# Side-chain recognition between a minibinder and an endonuclease

The target was an endonuclease, or possibly one domain of it, with the sequence: MENWEDLVKGGAYSCEAQTAWMHSLRPKTAYIEFVFNQGDKKHRLFDLLAHHESTRTVGVKPGNGYGNTRDKAVKHRFAYDRDIVDAIEELGAFFPDIKSKNQWTQLGDVDVVFLDKRGRTLGATVTHERMIVVPSD

The starting design was a 70-residue minibinder: KRFRVFFAGSDQILPLPPDPEEITEEEAERDFERDLRRDRDRIEGRYRITLRDPDDGKIYRYTVEVKAAQ

A model of the two together, with the target as the first chain:
Amino acid sequence: MENWEDLVKGGAYSCEAQTAWMHSLRPKTAYIEFVFNQGDKKHRLFDLLAHHESTRTVGVKPGNGYGNTRDKAVKHRFAYDRDIVDAIEELGAFFPDIKSKNQWTQLGDVDVVFLDKRGRTLGATVTHERMIVVPSD
Amino acid sequence: KRFRVFFAGSDQILPLPPDPEEITEEEAERDFERDLRRDRDRIEGRYRITLRDPDDGKIYRYTVEVKAAQ
């Protein structure tokens, strides 16, 4: 499998490159946290996850991720499950390819945070910027 | 803790500058609203990136220079 950094050369952060990045985080990922920046109570993500018995919500609380928004942002933290990654892929990943005319994928204005078992950030999106943030070192 | 950022449309991995400006919630809200309406065709130049640090809860504005991929 190609290194995700090689897939982003040329600046087209395709769905394939975004997916490869998610997979690169898998060995250490214990939680995936979705930050619904608009406080959505209905979302296709919930519909996709509803028929997966193994998917476990760890917590729901107000708060922001790395993308800054006002108080209406709501975090949904799930225990890591392959079905969650598959749902992200089905929604078209985090953000459209740079050449797309669309501002959003079906995921919408939602930031995604990948966390290790101690709750430390492995990587996060700032979706409205089409940006990924990762810790150094 | 230091971060690196990747932008769609750039082939650069950019370290965040060391001296960000701490900004208010009101400033951050204006930045966010502007960023949602940003011209998607503009993929290079100076960017102001607003990030909330989960460790201290404070909001920081970084300025980075982004070049389009070749």

The site centred on a target strand running from Arg130 to Pro135. The binder's first strand paired with it through backbone hydrogen bonds, while side chains from both binder strands covered the target's Met131, Val133 and Tyr66. The binder's helix lay against a more polar surface that included the target's Arg70, His128 and Glu129.

All the effects described here were computed by scoring the interfaces of predicted structures, and none was measured.

## 1. I13V

Ile13, in a binder loop, only grazed the target's Glu5. Shortening it to valine made no appreciable difference to the prediction, and isoleucine stayed. Val13 had no persistent contact with the target, which suggested that the deleted methyl group had contributed little in this design.

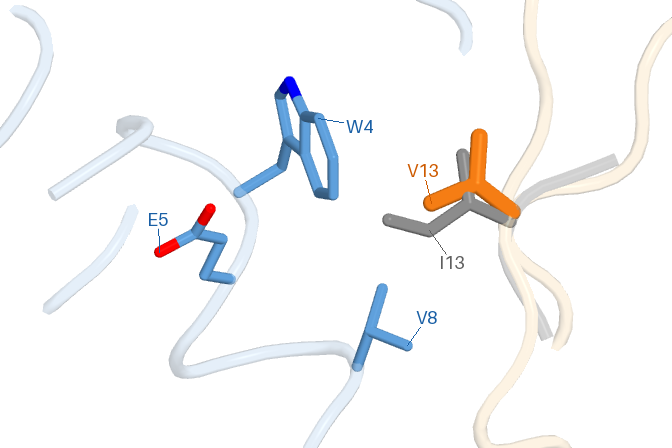
The I13V substitution, with the old side chain in gray, the new one in orange, and the target's Trp4, Glu5 and Val8 in blue. In every panel, a dashed line is a polar contact in that particular model; some don't hold up in repeat predictions, and the text doesn't count them.

## 2. F6M

Phe6, on the binder's first strand, lay against the target's Ile132 and shared a backbone hydrogen bond with it. Methionine came out level with the starting design and was not adopted. Met6 kept the hydrogen bond, but its side chain met the target's Trp4 and Val8 instead, apparently exchanging one modest hydrophobic contact for another.

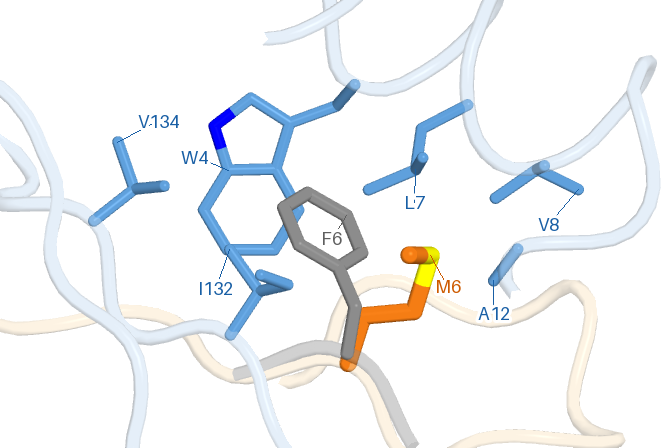
F6M among the target's Trp4, Leu7, Val8 and Ile132.

## 3. R40Q

The binder's loop residue Arg40 brushed the target's Ile98, Ser100, Lys101 and Arg130. With glutamine in its place, predicted stability was essentially unchanged, so arginine remained. Gln40 made only glancing contact with Ile98 and Arg130. The position was probably too loosely engaged for its charge to matter much.

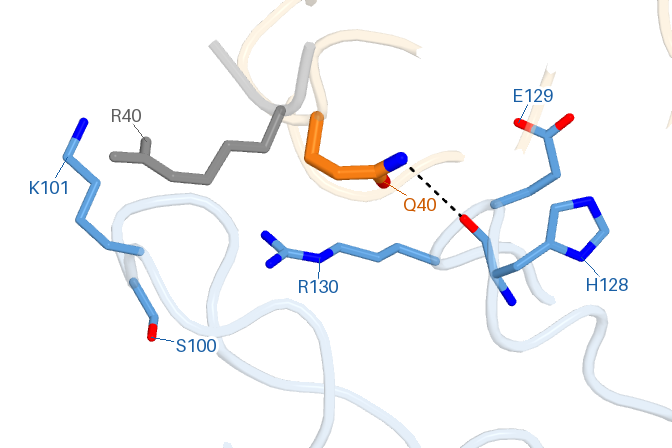
R40Q near the target's Ser100, Lys101 and Arg130.

## 4. R2V

Arg2, just before the binder's first strand, formed a backbone hydrogen bond with the target's Ser136. Valine came out neither ahead nor behind and was set aside. Val2 preserved the bond and rested against Ser136, as might be expected where recognition runs mainly through the backbone.

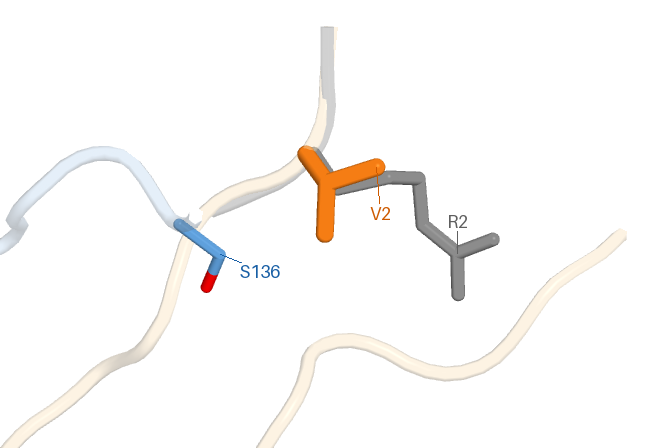
R2V beside the target's Ser136.

## 5. I13R

Arginine replaced the binder's Ile13, still in only faint contact with the target's Glu5. The prediction hardly moved, and the starting design remained the best design so far. Despite the nearby carboxylate, Arg13 found no steady partner on the target, perhaps because its flexible side chain was equally well served by water.

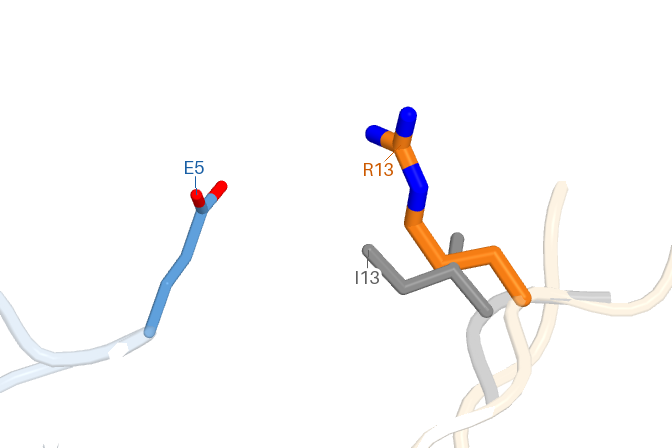
I13R with the target's Glu5.

## 6. F6W

Tryptophan took the place of the binder's Phe6, whose ring and backbone both engaged the target's Ile132. The substitution was predicted to stabilize the complex greatly and was carried forward.

Trp6 retained both interactions with Ile132 and also reached the target's Trp4, Leu7, Val8 and Ala12. Elsewhere, the binder's Leu51 gained contact with the target's Val133. Phenylalanine had touched the target's strand and methionine its N-terminal helix, whereas the larger indole spanned the two. That broader burial of nonpolar surface was the likely source of the gain.

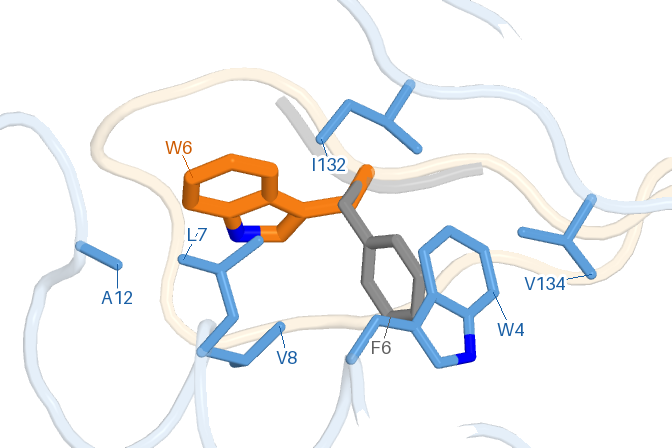
F6W among the target's Trp4, Leu7, Val8, Ala12 and Ile132.

## 7. R4E

Arg4, on the binder's first strand, was hydrogen-bonded through its backbone to the target's Val134. Reversing its charge with glutamate put the variant far behind in the prediction, and arginine was retained. The variant could not be placed reliably on the target, so its contacts were unknown. Repulsion from the target's nearby Glu2 and Glu5 was a plausible but unconfirmed cause.

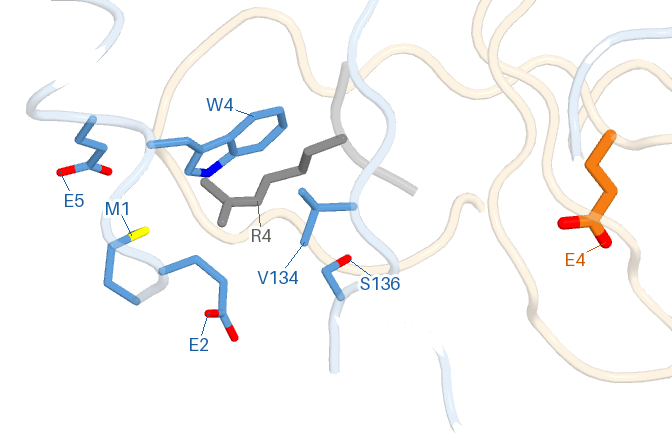
R4E, with the variant laid onto the earlier design's pose, near the target's Glu2, Glu5 and Val134.

## 8. I13K

With Trp6 in place, the binder's Ile13 now lay against the target's Trp4 and Val8. Lysine at this position was predicted to destabilize the complex severely and was rejected.

Lys13 formed a salt bridge with the target's Glu5 but gave up the hydrophobic contacts, and the binder's Trp6 lost touch with the target's Leu7. Valine and arginine had been tolerated when position 13 was scarcely engaged. Alongside Trp6, isoleucine seemed to have joined a nonpolar cluster for which an ion pair was a poor exchange.

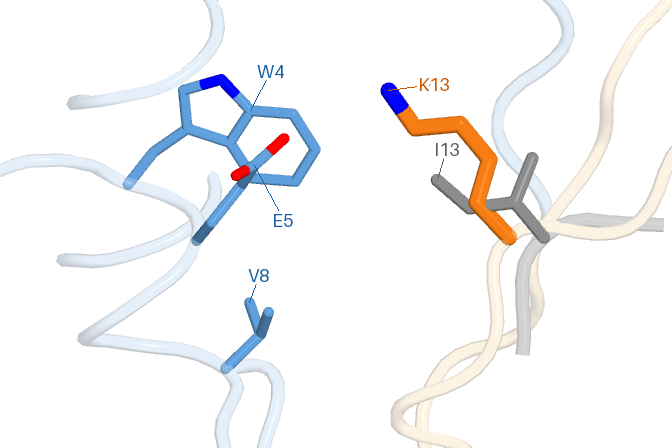
I13K beside the target's Trp4, Glu5 and Val8.

## 9. F3Y

Phe3, on the binder's first strand, sat among the target's Tyr66, Val133 and Pro135. Tyrosine came out ahead in the prediction and became part of the best design so far. Tyr3 touched the same residues, so the contacts did not explain the gain. A hydroxyl may simply have suited a partly exposed ring edge.

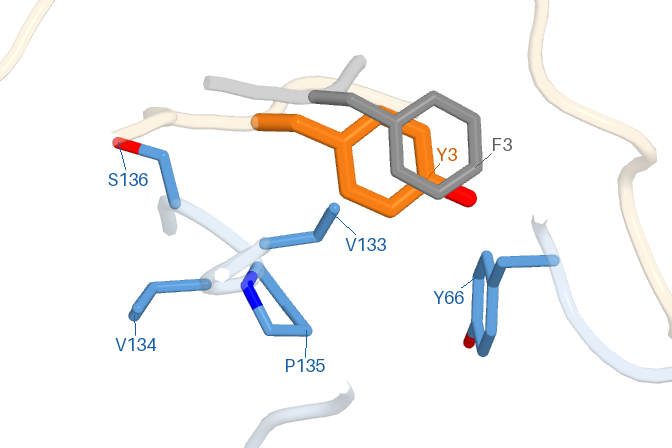
F3Y with the target's Tyr66, Val133 and Pro135.

## 10. D35A

Asp35, in the binder's helix, pressed against the target's Glu129, bringing two negative charges together. Its replacement by alanine was predicted to stabilize the complex, and the substitution was kept. Ala35 only skimmed the target's His128 and Glu129, while the binder's Leu36 gained contact with the target's Gln103. Relief of charge repulsion was the likeliest reason, possibly aided by alanine's preference for helices.

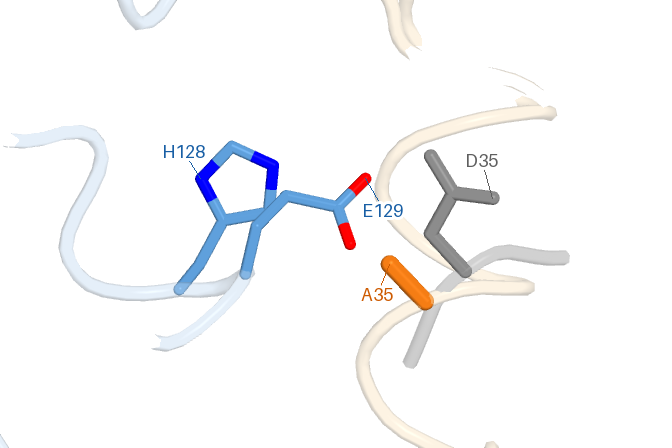
D35A opposite the target's His128 and Glu129.

## 11. I43P

The binder's loop residue Ile43 rested on the target's Ile98. A proline here fell far behind the best design so far in the prediction and was discarded. Pro43 made no lasting contact with the target, and the binder shifted its position. Both the lost hydrophobic contact and proline's restriction of the loop backbone could have contributed.

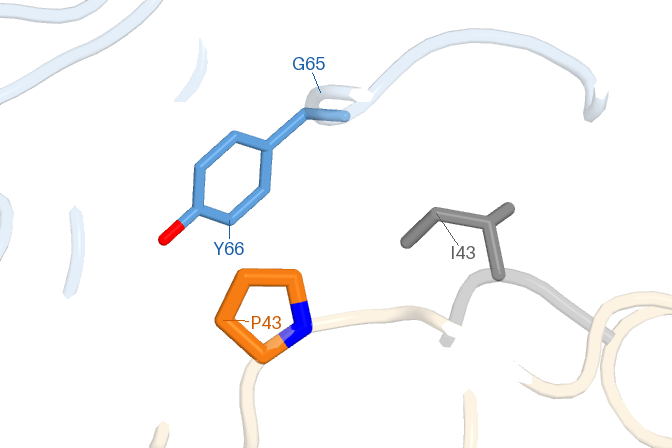
I43P, with the earlier binder laid onto the variant's pose, near the target's Gly65 and Tyr66.

## 12. I49V

Ile49, on the binder's second strand, touched the target's Met131. The prediction drew no real distinction between it and valine, so isoleucine stayed. Val49 still reached Met131. Both residues are β-branched and well suited to strands, and the smaller one appeared sufficient for this contact.

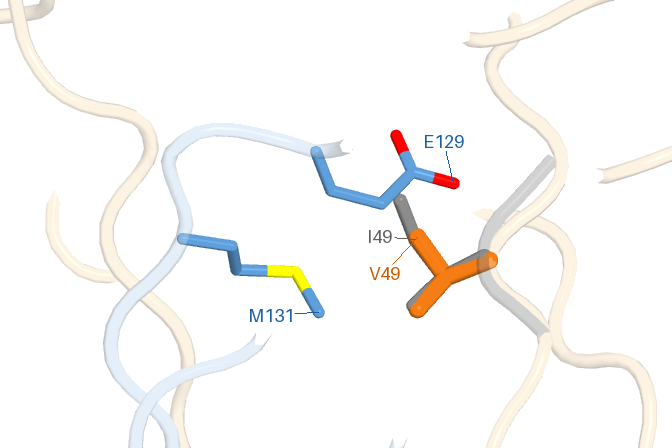
I49V near the target's Glu129 and Met131.

## 13. W6L

In the best design so far, the binder's Trp6 contacted the target's Trp4, Val8, Ser14, Ala17, Gln18, Phe95 and Ile132. Leucine was predicted to destabilize the complex, and tryptophan was retained.

Leu6 kept the backbone bond to Ile132, touched the target's Trp4, Leu7, Val8 and Tyr13, and hydrogen-bonded to Tyr13 through its backbone. Its side chain missed tryptophan's other partners, however, and a salt bridge between the binder's Arg4 and the target's Glu5 disappeared. Leucine was probably too small to fill the space between the target's helices and strand.

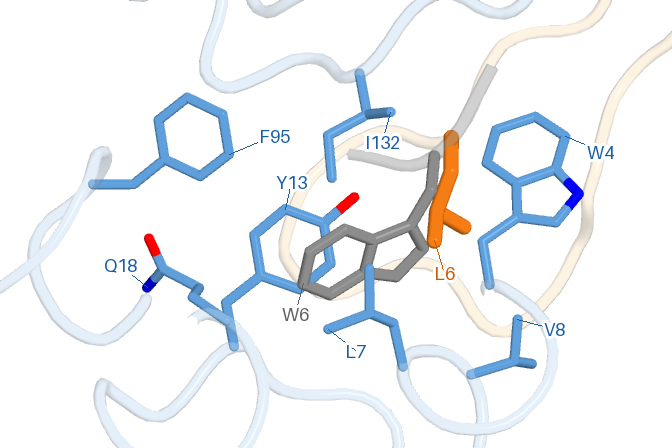
W6L among the target's Trp4, Val8, Tyr13, Phe95 and Ile132.

## 14. F7Y

Phe7, on the binder's first strand, lay over the target's Met131. The tyrosine variant came out behind in the prediction and went no further. Tyr7 still met Met131 and additionally touched the target's Glu129, while the binder's Asp11 lost contact with the target's Lys9. These changes offered no clear explanation, although the hydroxyl may have been partly shielded from water without gaining a hydrogen bond.

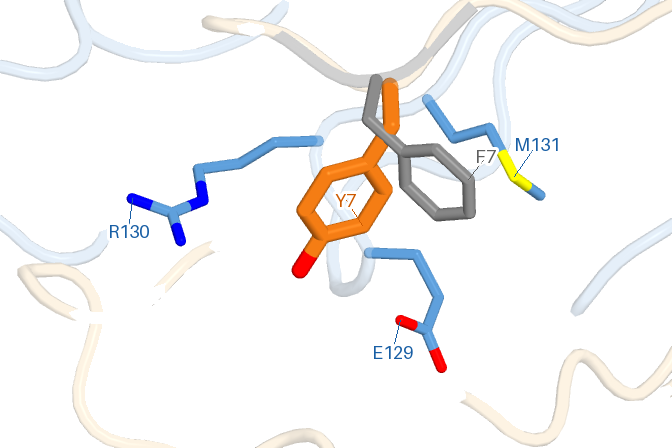
F7Y beside the target's Glu129, Arg130 and Met131.

## 15. L51A

Leu51, on the binder's second strand, nestled against the target's Val133. Truncation to alanine was predicted to destabilize the complex markedly, so leucine remained. Ala51 made only marginal contact with the target's Tyr66, and the binder settled in a different pose. Leucine's bulk probably helped to seat the second strand on this hydrophobic surface.

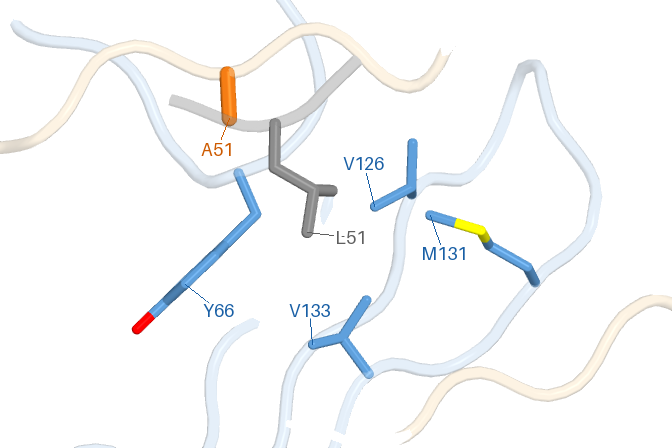
L51A with the target's Tyr66, Val126, Met131 and Val133.

## 16. F32R

Phe32, in the binder's helix, leaned on the target's Arg70 and His128. Arginine came out ahead in the prediction and was carried forward.

Arg32 lay against the target's Thr69 and His128, hydrogen-bonded to His128 and formed a salt bridge with the target's Asp109. Its long side chain apparently preserved the close packing while its guanidinium group engaged polar partners that a phenyl ring could not.

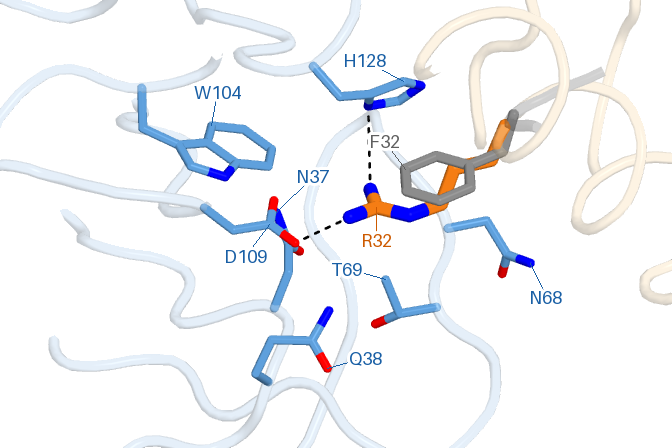
F32R among the target's Asn68, Thr69, Asp109 and His128.

## 17. E25S

Glu25, earlier in the binder's helix, was just within reach of the target's Asn68 and Arg70. Serine left the prediction much as it was and was not adopted. Ser25 lightly touched the target's Thr69. Glutamate had formed no salt bridge here, so there was presumably little to lose.

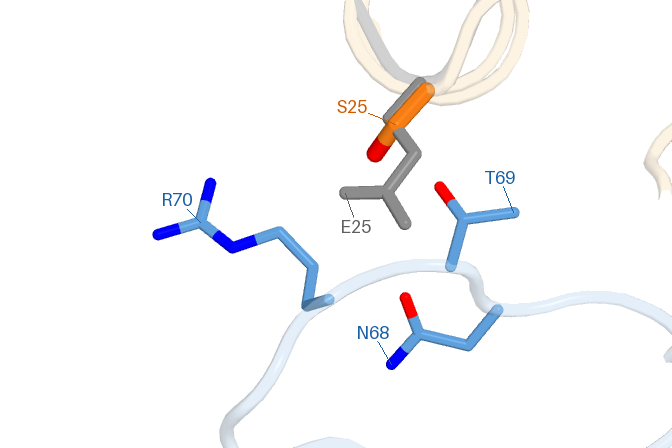
E25S near the target's Asn68, Thr69 and Arg70.

## 18. R32P

Proline replaced the binder's Arg32, which had engaged the target's Thr69, Asp109 and His128. The variant came out far behind in the prediction, and arginine stayed. Pro32 had no stable contact with the target, and the binder's Leu36 parted from the target's Trp104. Besides removing arginine's interactions, proline probably distorted the helix, since it lacks the amide hydrogen that helical bonding requires.

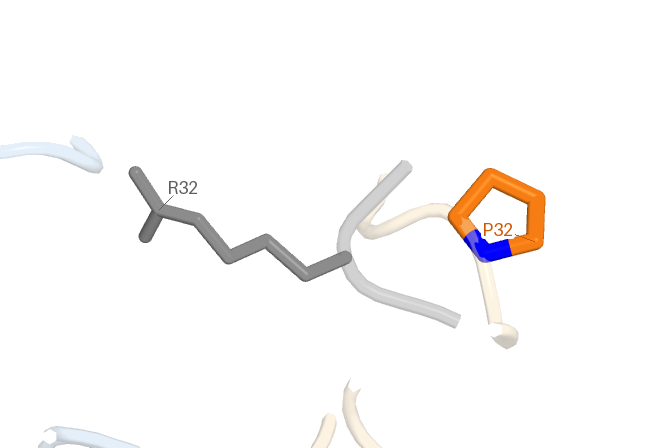
R32P, with the earlier binder laid onto the variant's pose and no target residue close enough to be drawn.

## 19. F7P

The binder's Phe7, resting on the target's Met131, was changed to proline. This was predicted to destabilize the complex strongly and was rejected. Pro7 still touched Met131, but the binder's Trp6 and Ile13 lost contact with the target's Ser14 and Val8, respectively. Proline fits poorly in a paired strand, and it may have disturbed the neighbouring cluster as well as removing an aromatic surface.

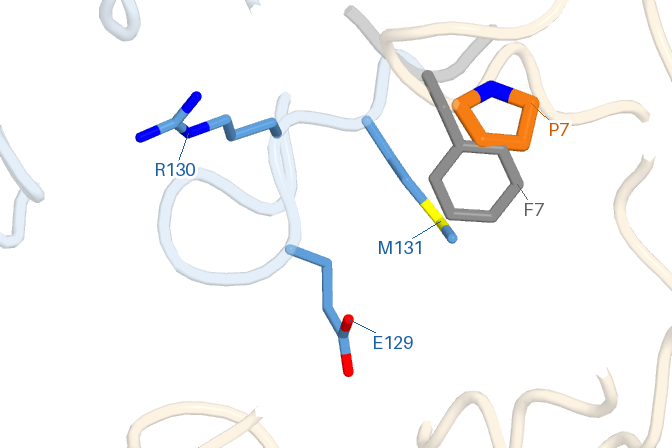
F7P beside the target's Glu129, Arg130 and Met131.

## The final design and the preferences of the site

The best design overall carried F3Y, F6W, F32R and D35A. It came out far ahead of the starting design in the prediction, and its interface was modelled with confidence.

Its sequence was: KRYRVWFAGSDQILPLPPDPEEITEEEAERDRERALRRDRDRIEGRYRITLRDPDDGKIYRYTVEVKAAQ

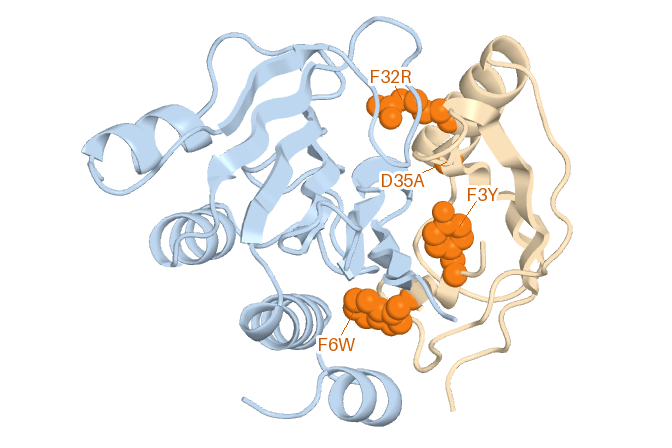
The whole final complex, with the target in pale blue, the binder in pale orange and the side chains that differ from the start as orange spheres.

The predictions favored a binder whose first strand and flanking residues paired with the target's backbone at Arg130, Ile132, Val134 and Ser136. On that framework, the largest gain came from tryptophan at binder position 6, bridging the target's strand and helices, with a hydrophobic Ile13 alongside. The target's Tyr66, Met131 and Val133 were best covered by tyrosine at binder position 3, phenylalanine at 7, leucine at 51 and either isoleucine or valine at 49. The binder's Ile43 supplied a further nonpolar contact with the target's Ile98.

Near the target's acidic residues, the predictions favored arginine at binder position 32, facing Asp109, arginine at 4, facing Glu5, and a small neutral residue at 35, facing Glu129. Binder positions 2, 25 and 40 tolerated the one alternative tried at each. The features to avoid, according to the predictions, were negative charge at 4 or 35, smaller side chains at 6 or 51, lysine at 13 once Trp6 was present, an added hydroxyl at 7, and proline at 7, 32 or 43.